# Designing a minibinder against a pyridoxal-phosphate dependent enzyme

The binder covered a β-strand and the neighboring helices and loops of its target, a pyridoxal-phosphate dependent enzyme from Streptosporangiaceae. All structures and binding effects described here were model predictions, and experiments might show otherwise.

Target sequence: MTPDYVVTGAGTGATSATLGQWIRTHEVRCRVVVADPENSAYFPGWTLDVPDYATGMPSRIEGAGRPRVEPGFRGDLVDLVVPVPDAASVAAARRLREVTGLPVGGSSGTALWATLELIDRMRARGETGTVVSLIGDAADRHLTTVHADAWATERGLDPARHTSRLREVFGPVGG

Starting binder, 71 residues: SLTVSITIVIDDDDDGNSSIIIHITISPPGSPPVFVDVDDDDDDEVEDPTIPLRLDGDVVPVPVRVIIRRR

Here is the predicted structure of the unmutated complex.
């Protein structure tokens, strides 16, 4: 079954472009949502319709977002871009690990946070339907980055600021 | 309020890498939980724990199904 929304991050932009083109070609009722970490160019570039928008700030989230809109990103094929604070991405990745046992990356947290934002908006407007979120890969290499307090502290990230919101959506594991 | 049902699908490969896709269904109030069916005829390792989750600040279990697939 085709979902009403698909959520994905954007690195090169290839995934969202491929999904968006397929949707247009097959006239499918599905909206493409891009989860974009803070300081990435995709949210402001998409919002302002500036196809070579560039930021002056480095990204702290590996695997998603870019400092300049890449040529492969097709903003005309994206229905919504959700900006995500880096600390929220870290908190969401840690929460997903608590739920699944898997050490997902920061870009996975970015996707999850954006998905929860989308769900909140759908519920606020009384919209039923289906959402598919492409969370991405888990790997042990993430244990020394987004799942490590020292790494987060070194980058000025305070994921605790977002923990209460995640607990409002995801409850404590094991009850 | 609307009912939220979550299916977390985990695909494990032979190299120990895992990929995750989350499916969410938002249903009318009072609806039974809706989970994505695993229609892969080779799926022998389905785990279906109910994980208590909160949405919108209420302490209400959100039904979550976790499916682990091996290739």
């Amino acid at each position: 079954m085709t979902p009403d929304y698909v959520v994905t991050g954007a690195g090169t932009g290839a995934t969202s472009a491929t999904l968006g083109q397929w949707i247009r070609t097959h006239e499918v009722r599905c909206r493409v949502v891009v989860a974009d970490p803070e300081n990435s160019a995709y949210f402001p570039g998409w919002t302002l319709d500036v196809p070579d928008y560039a930021t002056g700030m480095p990204s702290r989230i590996e695997g998603a977002g870019r400092p300049r809109v890449e040529p492969g990103f097709r903003g005309d094929l994206v229905d919504l871009v959700v900006p995500v604070p880096d600390a929220a991405s870290v908190a969401a990745a840690r929460r997903l690990r608590e739920v699944t046992g898997l050490p997902v990356g920061g870009s996975s947290g970015t996707a999850l946070w954006a998905t929860l934002e989308l769900i909140d908006r759908m519920r606020a407007r009384g919209e039923t339907g289906t959402v598919v979120s492409l969370i991405g890969d888990a790997a042990d290499r993430h244990l020394t980055t987004v799942h490590a307090d020292a790494w987060a502290t070194e980058r000025g990230l305070d994921p605790a600021r977002h923990t209460s919101r995640l607990r409002e959506v995801f409850g404590p594991v094991g009850g | 309020s609307l009912t939220v049902s979550i299916t977390i699908v985990i695909d494990d490969d032979d190299d120990g890498n895992s990929s995750i896709i989350i499916h969410i269904t938002i249903s009318p109030p009072g609806s039974p939980p809706v989970f994505v069916d695993v229609d892969d005829d080779d799926d022998d390792e389905v785990e279906d724990p109910t994980i208590p989750l909160r949405l919108d600040g209420d302490v209400v279990p959100v039904p979550v199904r976790v499916i682990i697939r091996r290739r």

The binder's second strand paired backbone to backbone with the target between G129 and A138. Each variant was built on the current lead, initially this starting design.

## 1. L2→P, S18→D, I26→G and P52→V

Together, L2→P, S18→D, I26→G and P52→V ranked far lower than the start. Binder L2 had rested against target R123, G126 and T128, S18 and I26 had held opposite ends of the paired strand, and P52 had only grazed the target. The model could not place the variant reliably, and this result alone singled out no edit.

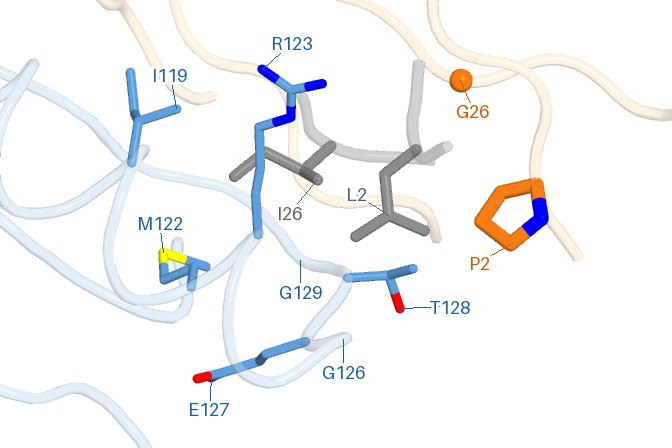
I26→G and L2→P overlaid on the earlier pose, with old side chains gray, new ones orange and target residues, including I119, M122 and R123, blue. Here and below, any dashes link polar atoms that lie close in one sampled model; the text goes by what most predictions agree on, which may be fewer bonds.

## 2. I26→G

By itself, I26→G was predicted to be strongly deleterious. The isoleucine had packed against target I119, M122 and T128 while its backbone hydrogen-bonded to G129. Glycine removes that nonpolar bulk and makes a strand more flexible, either of which could explain why no dependable binding mode emerged.

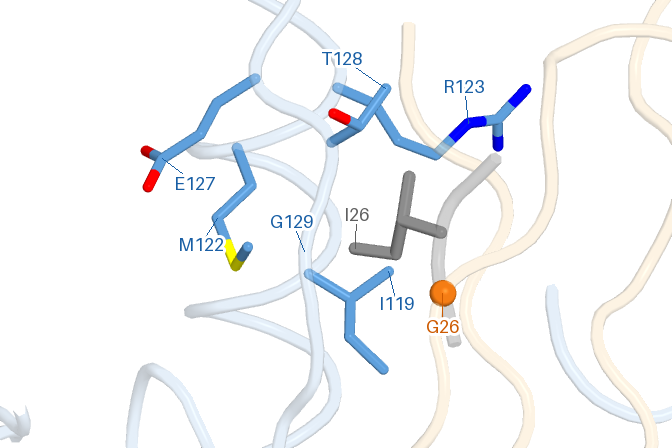
I26→G overlaid on the earlier pose, near target I119, M122, T128 and G129.

## 3. S27→Y and L53→I

The calculation heavily disfavored S27→Y with L53→I. Binder S27 had brushed target T128, and L53, in the third strand, had leaned on target F170. The variant's placement was uncertain. A bulky tyrosine or the altered branching of isoleucine might have fitted poorly, but neither was tried alone.

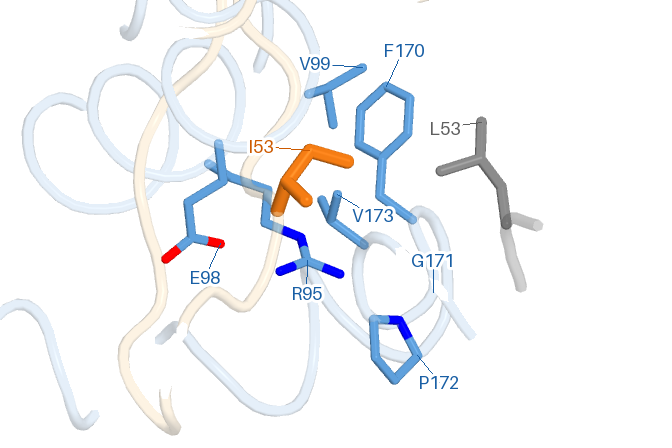
L53→I superimposed on the earlier pose, near target R95, V99 and F170.

## 4. I10→W

I10→W was predicted to diminish binding sharply. This first-strand isoleucine had sat against target T100 and L102, whereas the tryptophan variant had no trustworthy position on the target. Both side chains are hydrophobic, so the size or shape of the indole ring was the likelier problem.

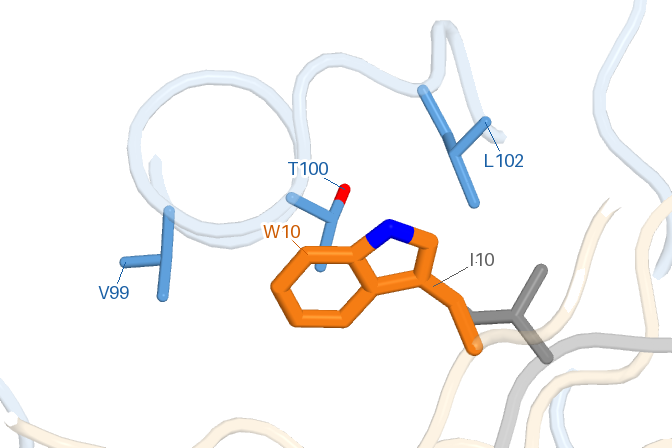
I10→W beside target V99, T100 and L102.

## 5. S18→D

With S18→D alone, the design was much less likely to bind, by the model. The serine had touched target L102 and shared a backbone hydrogen bond with A138. The variant could not be docked with confidence, possibly because a charged carboxylate is costly to bury beside a leucine.

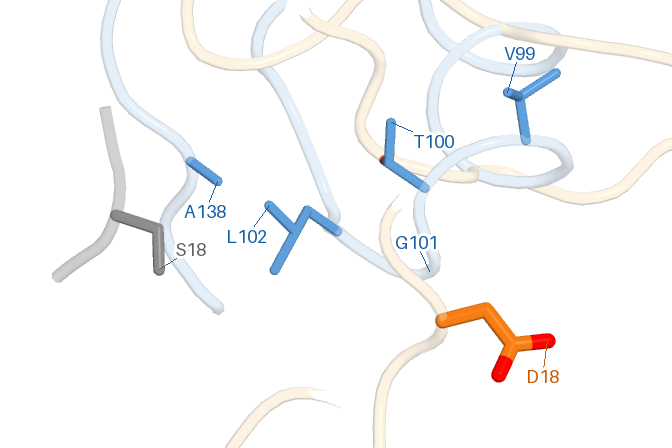
S18→D laid onto the earlier pose, near target L102 and A138.

## 6. V66→I

V66→I ranked higher, and this variant became the current lead. The valine, in the fourth strand, had made no lasting target contact, while the longer isoleucine just reached target V99. Elsewhere, binder I51 gained packing against target F170, and binder R54 formed a salt bridge with target E168. The benefit may therefore have been indirect, through a shift in the third strand.

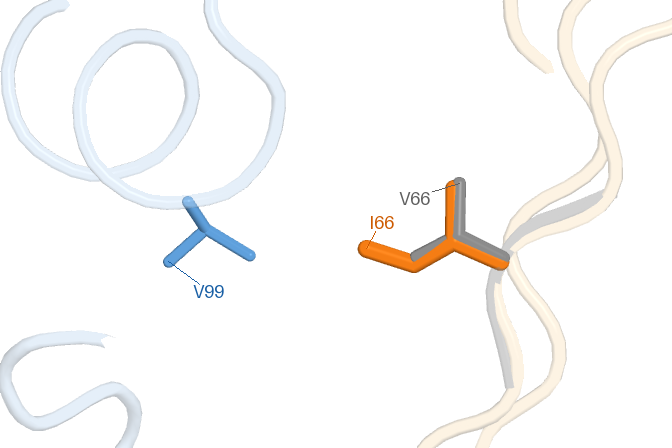
V66→I near target V99.

## 7. I26→P and V59→S

Combining I26→P with V59→S was predicted to be severely deleterious. Binder I26 had paired with target G129, and V59, in the fourth strand, had lain against target E168. No reliable complex emerged. Proline lacks the backbone NH used in strand pairing, making it a plausible cause, although the serine may have contributed.

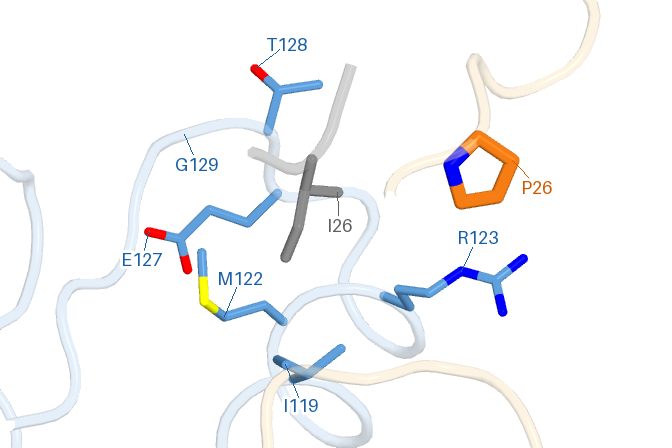
I26→P overlaid on the earlier pose, near target I119, M122 and G129.

## 8. D12→E and P52→W

D12→E with P52→W was predicted to boost binding, and both edits were carried forward. Binder position 12 had no persistent target contact before or after. P52 had skimmed target E168 through G171, whereas W52 formed backbone hydrogen bonds with F170 and G171 and packed against the latter. Binder L2 also gained contact with target E127. Replacing proline frees a backbone NH, which may have helped, but the edits were not separated.

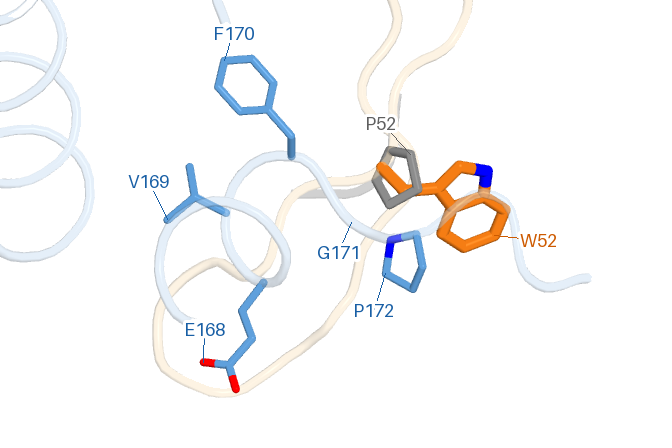
P52→W alongside target E168 through P172.

## 9. I20→F and I26→T

The variant carrying I20→F and I26→T ranked far below the current lead. In the second strand, F20 kept the isoleucine's contacts with target L102 and I135 and added T100, V104 and A138, but lost the backbone bond to G136. Binder T26 gained hydrogen bonds to the backbone of target E127 and G129 while giving up packing against M122 and T128.

Nearby, binder I22 and T25 gained contacts, and S18 and I21 lost some. The additions apparently did not offset disturbed pairing and reduced nonpolar packing at position 26, though either edit could have been responsible.

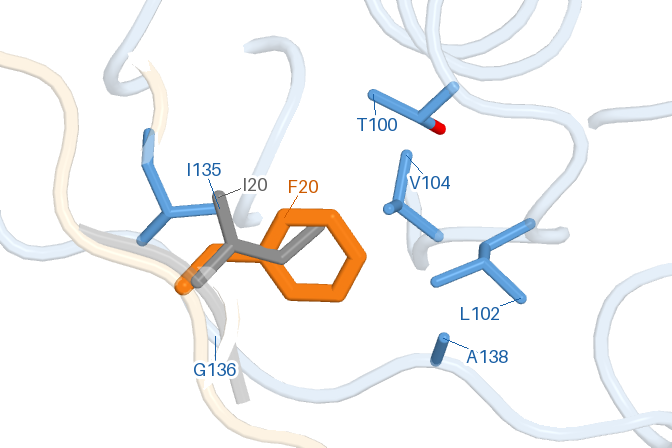
I20→F among target T100, L102, V104, I135, G136 and A138.

## 10. L2→V and H23→F

L2→V plus H23→F was disfavored by the calculation. In the binder's opening loop, L2 had made a backbone hydrogen bond to target R123 and packed against R123, G126, E127 and T128. The shorter valine kept only the R123 packing. Binder F23 retained the histidine's contact with target V132 and added M1. The lost loop contacts seemed the likelier cause, despite gains elsewhere that included a salt bridge from binder D58 to target R123.

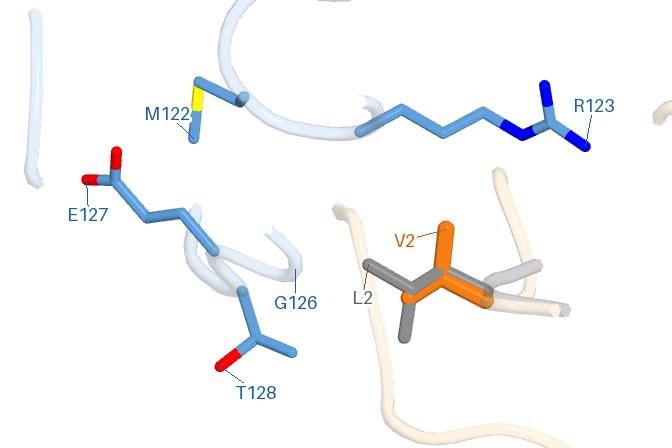
L2→V beside target R123, G126, E127 and T128.

## 11. S27→T, P49→K, W52→P and D58→E

The set S27→T, P49→K, W52→P and D58→E was predicted to be beneficial, and the variant became the current lead. In the third strand, K49 hydrogen-bonded to the backbone of target V99, where proline had made no stable contact. Binder T27 grazed target T128 as serine had, and E58 newly brushed target R123.

Restoring P52 removed the backbone bonds to target F170 and G171, so these were evidently dispensable in this combination. Binder I22 gained packing against target L96, and binder S1 lost a hydrogen bond to target R123. No single edit could be credited.

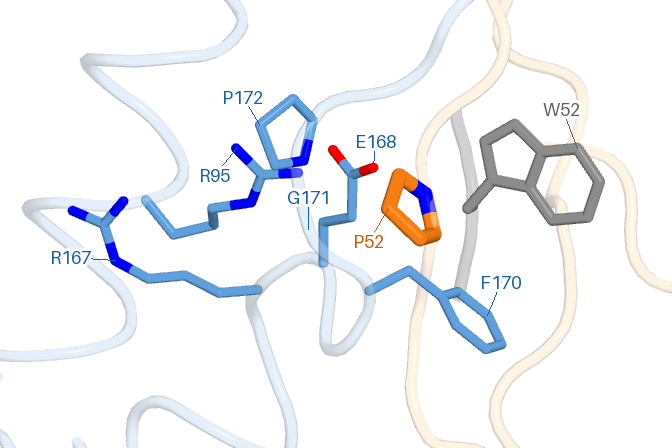
W52→P near target R95, R167, E168, F170 and G171.

## 12. I26→L

I26→L was predicted to be neutral and was not kept. Leucine preserved the packing against target I119, M122 and T128 and the backbone bond to G129, and it also reached R123. The site appeared to accept an aliphatic side chain of this size with either branching pattern.

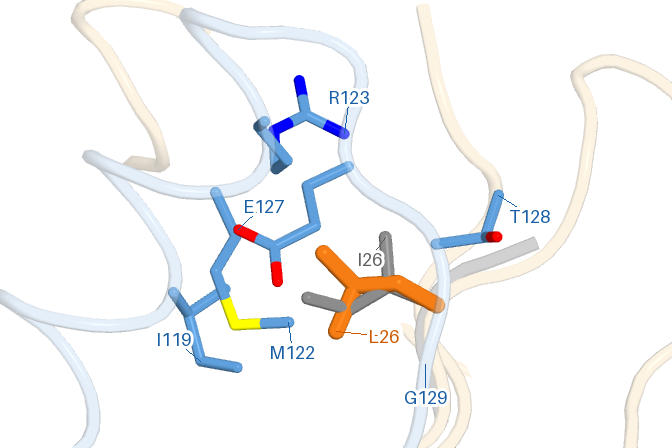
I26→L among target I119, M122, R123 and T128.

## 13. H23→F

Alone, H23→F ranked about level with the current lead, which stayed unchanged. Either ring rested on target V132, and new contacts from binder I24 to target T115 and binder P52 to target R95 brought no clear advantage. This pointed to L2→V as the liability in variant 10, although that variant was built on an earlier lead.

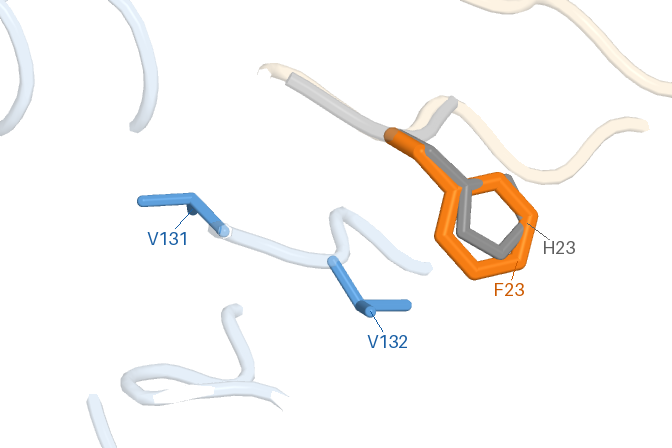
H23→F next to target V131 and V132.

## 14. V60→I

The calculation neither favored nor disfavored V60→I, and the valine stayed. Both side chains made only glancing contact with target R123 from the fourth strand, so the extra carbon probably had little to pack against.

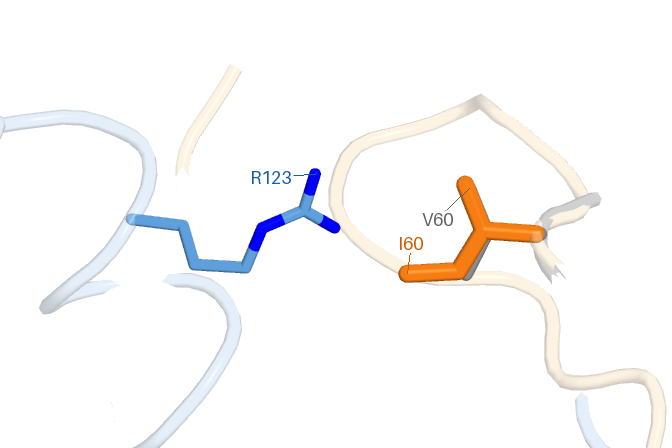
V60→I near target R123.

## 15. L2→N and I26→Y

L2→N with I26→Y made the design far less likely to bind, by the model. Polar N2 lost the leucine's packing and backbone hydrogen bond, only skimming target R123 and T128. Binder Y26 kept its backbone bond to target G129 but lay against R123, E127 and T128, leaving I119 and M122. Both edits thus gave up packing, which a new hydrogen bond from binder T25 to target T130 apparently could not replace.

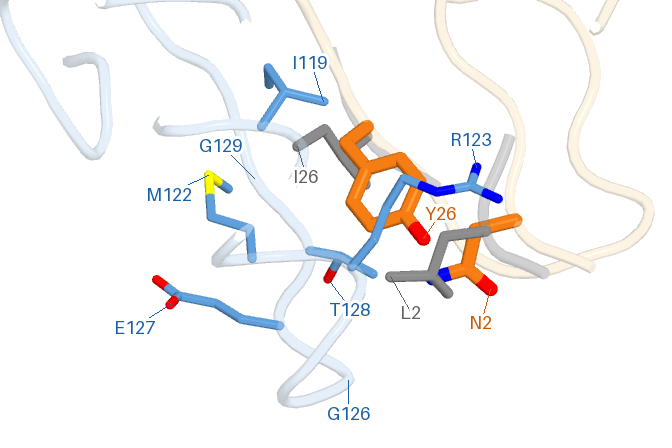
I26→Y and L2→N near target I119, M122, R123, E127 and T128.

## The final design

Variant 11 was the best overall and ranked far higher than the start. It carried D12→E, S27→T, P49→K, D58→E and V66→I.

Final binder: SLTVSITIVIDEDDDGNSSIIIHITITPPGSPPVFVDVDDDDDDEVEDKTIPLRLDGEVVPVPVRIIIRRR

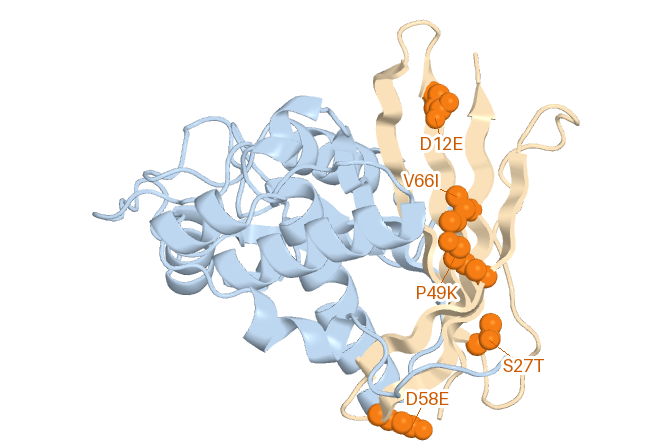
The final complex, with the target pale blue, the binder pale orange and side chains that differ from the start as orange spheres.

## What this target wants from a binder

The predictions favored a binder strand paired with target G129 through A138, with I20, I22, I24 and I26 presenting aliphatic side chains to target L96, L102, I119, M122 and I135. Binder position 26 suited isoleucine or leucine, and position 23 accepted histidine or phenylalanine. Around this core, the model preferred leucine at binder position 2, isoleucine at 10 and small, uncharged serine at 18. Gains came from editing positions outside the core, including I66 and, as part of a group, K49, both near target V99.

Glycine at binder position 26, aspartate at 18 and tryptophan at 10 were each strongly disfavored alone. Proline, threonine or tyrosine at 26, phenylalanine at 20, replacements for L2, and Y27 with I53 appeared only in disfavored combinations, so the case for avoiding each was less certain. Overall, the calculation favored keeping the strand pairing and its close aliphatic packing intact while adjusting the edges of the interface.